Side-chain swaps in a nanobody modelled against a bacterial MarR family transcriptional regulator

Target sequence: MDHVDRIQQQWRRERPDVDSSPQRVFGRLHRLAQALTAELVAVYEQFGLSEPEFDLLAALRRSGEADGIQPADLARSTMVTTGGLTKRLDRLEERGLVQRTRPGDGDGRAKLVRLTPEGRTLIDEAFTAHMANEARLLATLPRRDADALERILRTWLADFEDQRT

Starting nanobody (VHH): QVQLVESGGGMVQPGGSLRLSCAASGFTFNMYIMSWVRRAPGKGPEWVSTIFASGQLIYYADSVKGRFTISRDNAKNTLYLQMNSLKPEDTALYYCARTKYLERGEFRFEYWGQGTQVTVSS

Modelled complex:
């Protein structure tokens, strides 16, 4: 019996008129997401990176654009980070991990954002450790359960990826 | 629990070589930045070298550049320090440390071993 089971027992007693069984999924999903996020953030912090800083550097690294990308494109390519992009880039630039450059035509558009050599090396090290950590965390599931979970999450998340505006 | 056990210290003449090892247990070694730190008699700790998790990013103190080589074997959970061209001023207790990178060469040492003594004298 886990914490979600205990909460559901309370609701069955106090509001037997309401089917609380959806909590068996949503309660666990929420608690698991919080626990896993804490595990991931602890690794980012070993490299002096907050979760948003890691997310932005990783997005730049995987873009493959040596000359950089537009801030708007960067904002669309993060895994989880939303909002505050200008301030986060200011800090990363102050740390020498990214730099902003003009696109070469000088038209006054927003500067491109790219990794510095130091930023590229740091994110490569952090990403390697990050993936070792995720492999460790995922290894607690049998292979077939991890595969089934991926299928379920992919299908369910698709309903929300198209709900913009 | 985190354990770090250093070995390979000893007495050696100036110009000699030693190889230090640090056996790590109680954590997933290949996820962590590791350092060597030394403490000479009557002095505070002095950072020697740091190696990042994959082994690709490495830093050395100026006093040891070109003479010391840090390395790691993530399959064996072991950190190494190859010390060549040893000098009397290298005499110290050498510690293996699990490390946080803060920024721009700034490191915080979270866990330490007991150290291994290196003595360089005629």
């Amino acid at each position: 019996m886990d914490h979600v089971d205990r909460i559901q027992q309370q609701w069955r007693r106090e509001r037997p008129d309401v089917d609380s069984s959806p909590q068996r999924v949503f309660g666990r999903l929420h608690r698991l997401a919080q626990a896993l996020t804490a595990e991931l953030v602890a690794v980012y912090e070993q490299f002096g990176l907050s979760e948003p800083e890691f997310d932005l550097l990783a997005a730049l690294r995987r873009s493959g654009e040596a000359d950089g990308i537009q801030p708007a494109d960067l904002a669309r390519s993060t895994m989880v980070t939303t909002g505050g992009l200008t301030k986060r880039l200011d800090r990363l630039e102050e740390r020498g991990l990214v730099q902003r450059t003009r696109p070469g035509d000088g038209d006054g558009r927003a500067k491109l954002v790219r990794l510095t050599p130091e930023g590229r090396t740091l994110i490569d090290e952090a990403f390697t450790a990050h993936m070792a950590n995720e492999a460790r965390l995922l290894a607690t599931l049998p292979r077939r359960d991890a595969d089934a979970l991926e299928r379920i999450l992919r299908t369910w998340l698709a309903d929300f990826e198209d709900q913009r505006t | 629990q985190v354990q770090l056990v250093e070995s390979g210290g000893g007495m050696v003449q100036p110009g000699g070589s030693l190889r230090l090892s640090c056996a790590a247990s109680g954590f997933t070694f290949n996820m962590y930045i590791m350092s060597w730190v030394r403490r000479a008699p009557g002095k505070g700790p002095e950072w020697v070298s740091t190696i990042f998790a994959s082994g690709q990013l490495i830093y050395y103190a100026d006093s040891v550049k070109g003479r010391f080589t840090i390395s790691r074997d993530n399959a064996k959970n072991t950190l190494y320090l190859q010390m060549n061209s040893l000098k009397p001023e290298d005499t110290a207790l050498y510690y293996c440390a699990r490390t946080k990178y803060l920024e721009r060469g700034e490191f915080r040492f979270e866990y330490w071993g007991q150290g291994t003594q290196v003595t360089v004298s005629s």

The site on the MarR regulator was largely helical, running along target V43 to G48 and E118 to R136, with R95 also included. At the start, the nanobody's CDR1 met target Q46, F47, A132 and N133, CDR2 gathered around E125, and CDR3 reached Q46 to G48, L122 and R95. All structures and outcomes described here were computed, not measured. Numbering is sequential along each chain rather than by an antibody scheme. Swaps were always in the binder, and each variant was compared with the template, the best design up to that point.

1. S54->I + K100->H outperformed the starting design in silico. In CDR2, I54 gave up the serine's side-chain hydrogen bond to target E125 but kept the backbone one and lay against E125 and T128. Binder G55 gained a backbone hydrogen bond to E125, while H100 in CDR3 rested on target Q46 as the lysine had. Added nonpolar contact may have outweighed the lost bond, although neither swap was tested alone. Both entered the template.

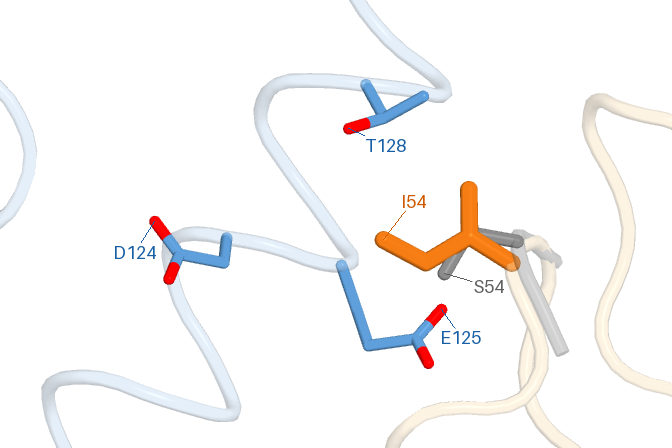
Binder S54->I, with the old side chain in gray, the new one in orange and target D124, E125 and T128 in blue. These views use one predicted model apiece and draw its polar contacts as dashes; the description keeps to bonds found in a majority of the models.

2. T28->R + G55->P ranked far lower. The complex could not be modelled reliably, so the new contacts were unknown. T28 in CDR1 had only grazed target R136, whereas G55 had bonded through its backbone to target E125. Proline has no amide hydrogen to donate and restricts the backbone, either of which could have disturbed CDR2.

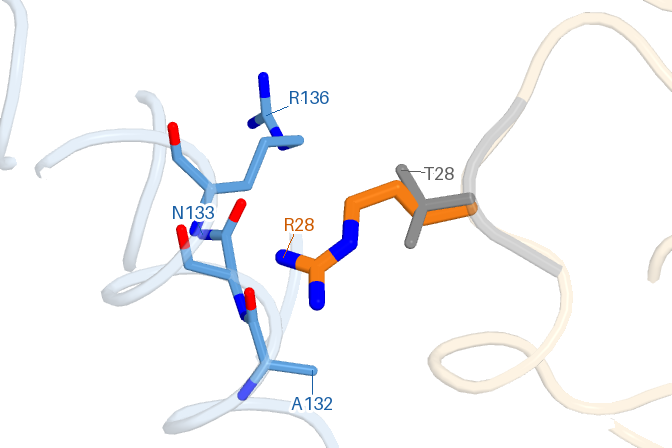
Binder T28->R, superposed on the template's pose, near target A132, N133 and R136.

3. I54->H + T99->L was much less likely to bind, by the model. No dependable pose emerged. Histidine replaced an aliphatic contact with target E125 and T128 by a polar ring, and leucine enlarged a CDR3 residue that had scarcely reached target Q46. Either could have been responsible.

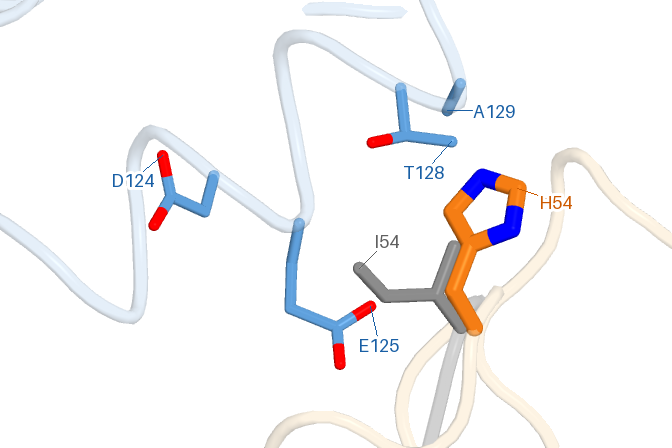
Binder I54->H, overlaid on the template's pose, with target D124, E125, T128 and A129.

4. N30->G + E103->D left predicted affinity about the same, and the template was retained. Glycine lost a faint CDR1 contact with target A132, and binder L57 no longer leaned on target E125. In CDR3, the shorter aspartate preserved both the contact and the salt bridge with target R95, consistent with a conservative exchange of acids.

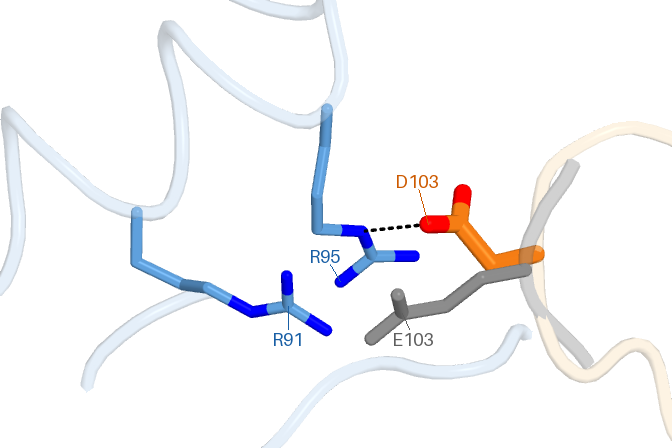
Binder E103->D beside target R91 and R95.

5. M31->I + I54->S underperformed the template in silico. In CDR1, I31 kept the methionine's contacts with target A132 and N133 and added A129. S54 recovered its side-chain hydrogen bond to target E125 and still touched T128, but binder G55 lost its backbone bond to E125. Read alongside the first variant, this suggested that isoleucine at 54 held the loop better against the glutamate.

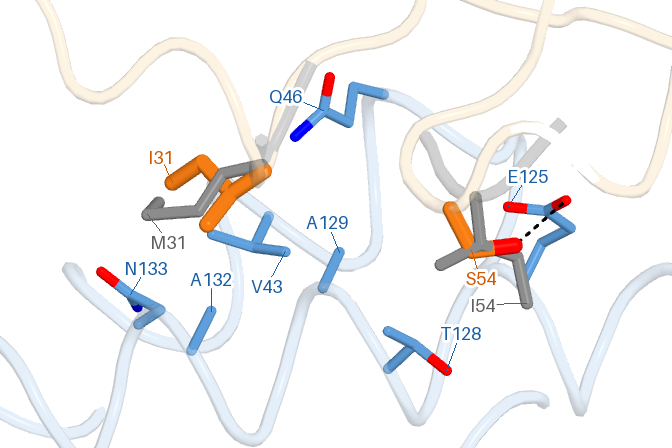
Binder M31->I + I54->S among target V43, Q46, E125, T128, A129, A132 and N133.

6. M31->S + G55->K was predicted to diminish binding sharply. The binder could not be placed with any certainty. Serine offered little to replace the methionine's nonpolar contact with target A132 and N133. Lysine, despite a charge complementary to target E125, may have hindered a backbone shape that glycine adopts easily.

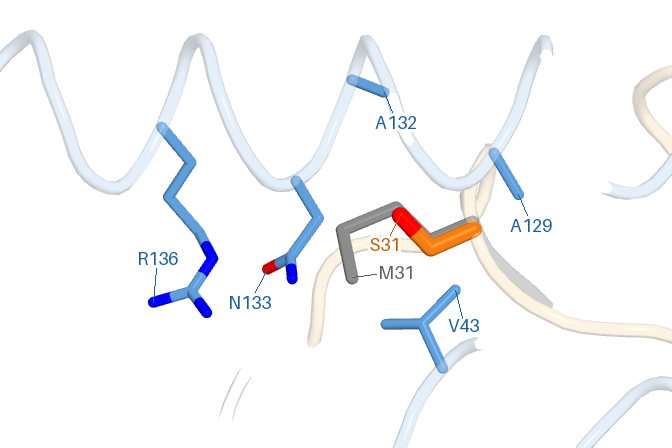
Binder M31->S, set onto the template's pose, with target V43, A129, A132, N133 and R136.

7. With F52->M + I54->L, predicted affinity was far lower. There was no trustworthy pose to interpret. The ring of F52 in CDR2 had lain against target F47, L122 and E125, and I54 against E125 and T128. Both replacements were hydrophobic, so shape probably mattered at one or both positions.

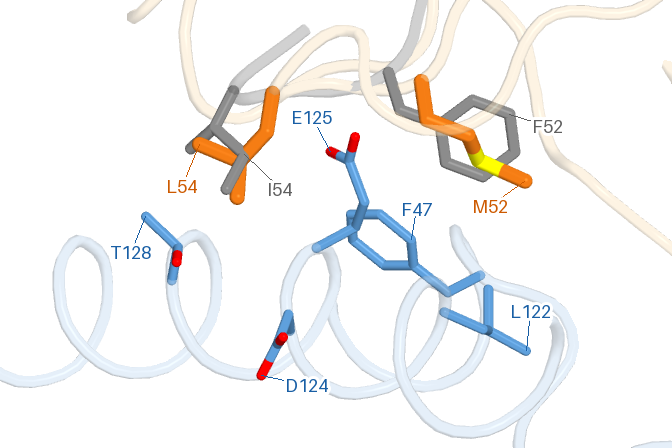
Binder F52->M + I54->L with target F47, L122, D124, E125 and T128.

8. M31->I + A53->V ranked higher and became the template. I31 retained target A132 and N133 and reached V43, and the backbones of binder I31 and I33 both gained hydrogen bonds to target Q46. V53 in CDR2 kept its backbone bond to target E125 while adding contact with F47 and A129. The branched side chains appeared to fill nonpolar space between the two helical stretches. Since I31 had also appeared in the lower-ranked fifth variant, it could not be credited on its own.

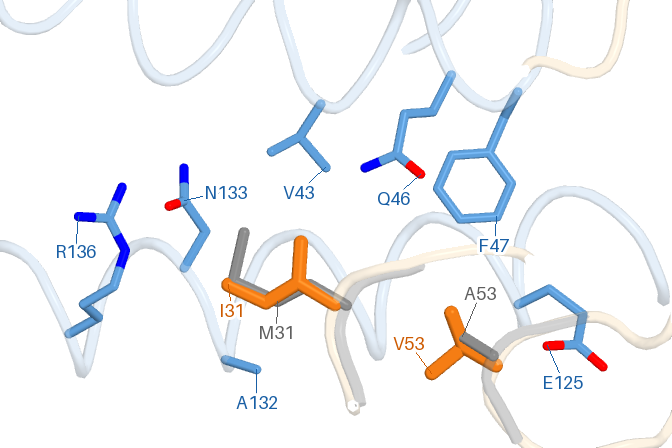
Binder M31->I + A53->V among target V43, Q46, F47, E125, A132, N133 and R136.

9. G55->Y + T99->I fell far below the template in silico. The model settled on no reliable arrangement. A bulky ring at 55 may have disrupted the backbone's approach to target E125, as suspected for proline and lysine. However, isoleucine also removed the hydroxyl of T99, at the margin of target Q46, and the two effects could not be separated.

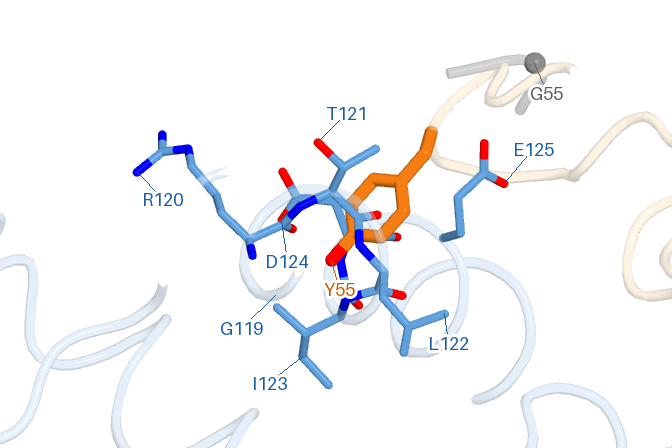
Binder G55->Y, superposed on the template's pose, alongside target G119 to E125.

10. N30->E + E106->K was predicted to boost binding, and both swaps were carried forward. E30 settled against target A132, which the asparagine had only brushed, and binder V53 gained contact with target E125. Position 106 in CDR3 had no lasting target contact before or after, and binder E103 lost its salt bridge to target R95. That bridge thus seemed dispensable, but the contacts did not clearly explain the gain.

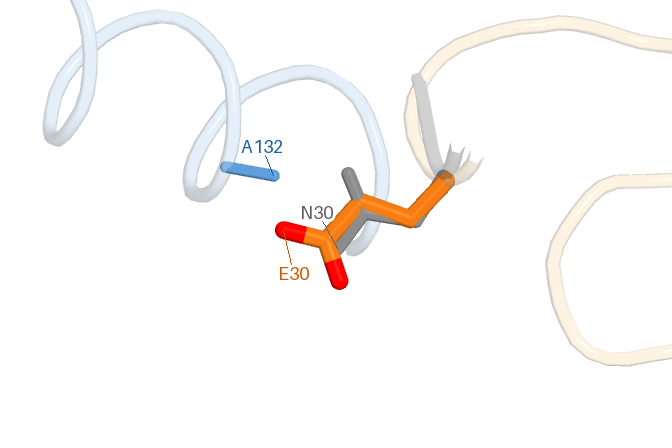
Binder N30->E next to target A132.

11. H100->L + Y101->V made the binder less likely to bind, by the model. L100 still rested on target Q46. V101 kept the backbone-to-backbone hydrogen bond with Q46 and the contact with target F47, but lost the tyrosine's backbone bond with G48 and its reach to L122. Valine was plausibly too short to span this part of the site.

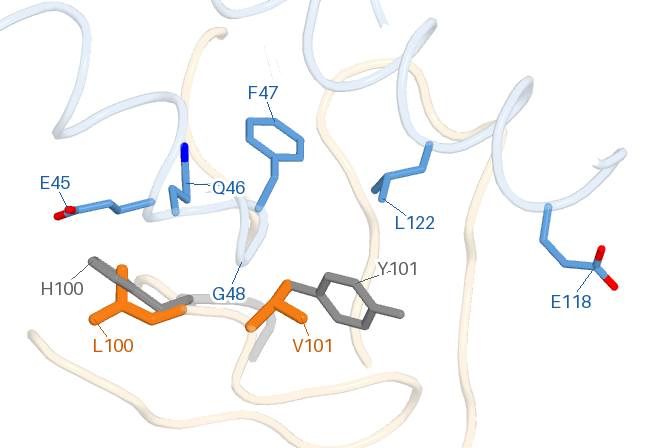
Binder H100->L + Y101->V with target E45, Q46, F47, G48, E118 and L122.

12. I54->Y + Q56->N ranked far below the template. Both positions kept their backbone bonds to target E125, and Y54 still touched T128, but neither Y54 nor binder V53 nestled against E125 any longer. Hydrogen bonds alone may have been insufficient without a close fit around the glutamate, though these changes seemed modest for so large a drop.

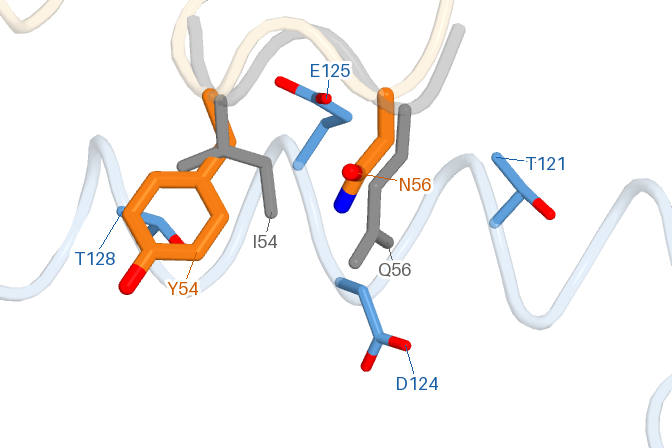
Binder I54->Y + Q56->N near target T121, D124, E125 and T128.

13. Predicted affinity dropped steeply with T99->N + R104->L. N99 remained at the fringe of target Q46, and L104 lost the arginine's marginal contact with target E118. Elsewhere, binder Y101 came away from target L122. The direct contacts explained little, so an indirect effect on the shape of CDR3 was possible.

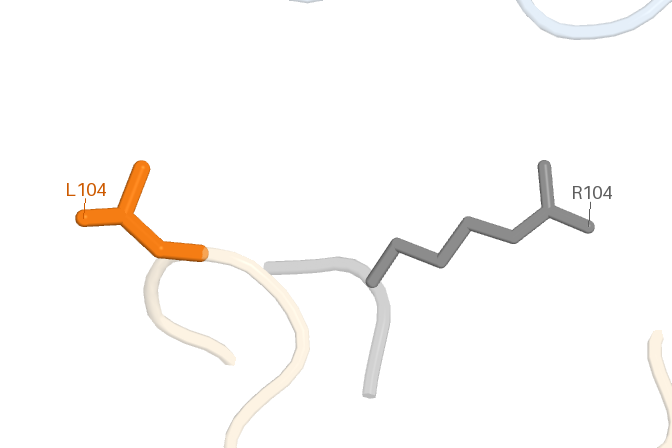
Binder R104->L, with the template laid onto the variant's pose and no target residue near enough to draw.

14. F52->Y + V53->N underperformed by a wide margin in silico. Y52 added a hydrogen bond to target E125, and N53 formed one to the backbone of target A129, but position 53 lost its hold on F47 and E125. The binder shifted, taking its E30 off target A132 and its I31 off A132 and N133. The new polar bonds apparently did not compensate for the lost nonpolar fit.

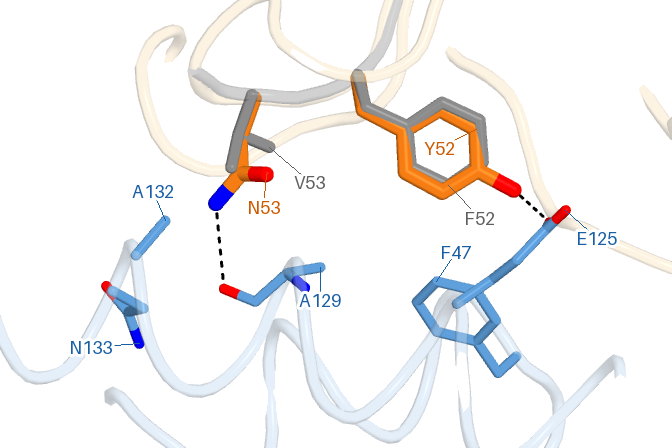
Binder F52->Y + V53->N, with the template laid onto the variant's pose, among target F47, E125, A129, A132 and N133.

15. E30->R + I31->E was predicted to diminish binding greatly. R30 made no persistent target contact where the glutamate had met A132. E31 kept the backbone bond to target Q46 and the contact with A132, and formed a salt bridge with R136, but lost V43 and N133. A carboxylate may have been a poor match for this partly nonpolar patch, although the charge reversal at 30 could also have contributed.

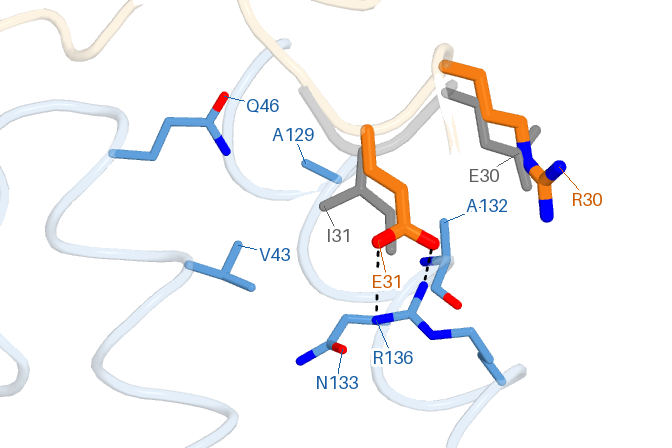
Binder E30->R + I31->E with target V43, Q46, A129, A132, N133 and R136.

The best design overall was the tenth variant, which differed from the start by N30->E + M31->I + A53->V + S54->I + K100->H + E106->K. It ranked far higher than the starting nanobody, and its interface was predicted with confidence.

Final sequence: QVQLVESGGGMVQPGGSLRLSCAASGFTFEIYIMSWVRRAPGKGPEWVSTIFVIGQLIYYADSVKGRFTISRDNAKNTLYLQMNSLKPEDTALYYCARTHYLERGKFRFEYWGQGTQVTVSS

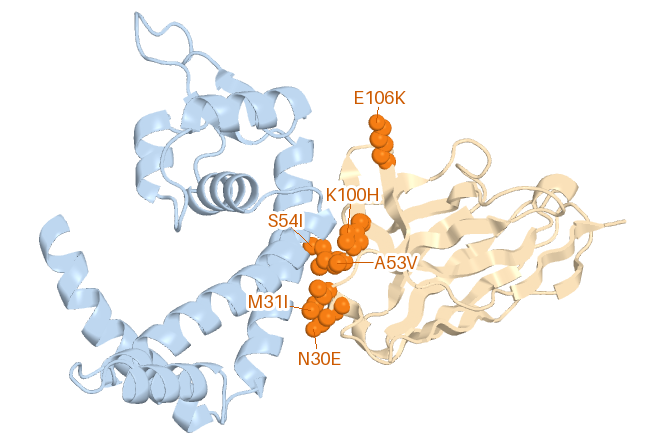
The whole final complex, with the target in pale blue, the binder in pale orange and side chains that differ from the start as orange spheres.

Taken together, the predictions favored a binder that engaged target E125 and Q46 through its backbone and surrounded those bonds with closely fitted nonpolar side chains. Because swaps came in pairs, the preference at each position remained an inference. Binder residues 53 to 57 bonded to target E125, and the preferred loop had phenylalanine at 52 and valine at 53 against target F47, isoleucine at 54 against target T128, and glycine at 55. In CDR1, the favored I31 covered target V43, A132 and N133 and joined binder I33 in bonding to Q46, while E30 rested on A132. In CDR3, H100 lay on target Q46, and the large aromatic Y101 bridged target F47 and L122 while its backbone paired with Q46 and G48.

The predictions disfavored variants that replaced binder G55 or T99, put serine or glutamate at 31, made 52 and 53 more polar, shortened 101, or exchanged I54, even for leucine. An extra salt bridge or side-chain hydrogen bond did not raise predicted affinity in variants that also lost their close nonpolar fit.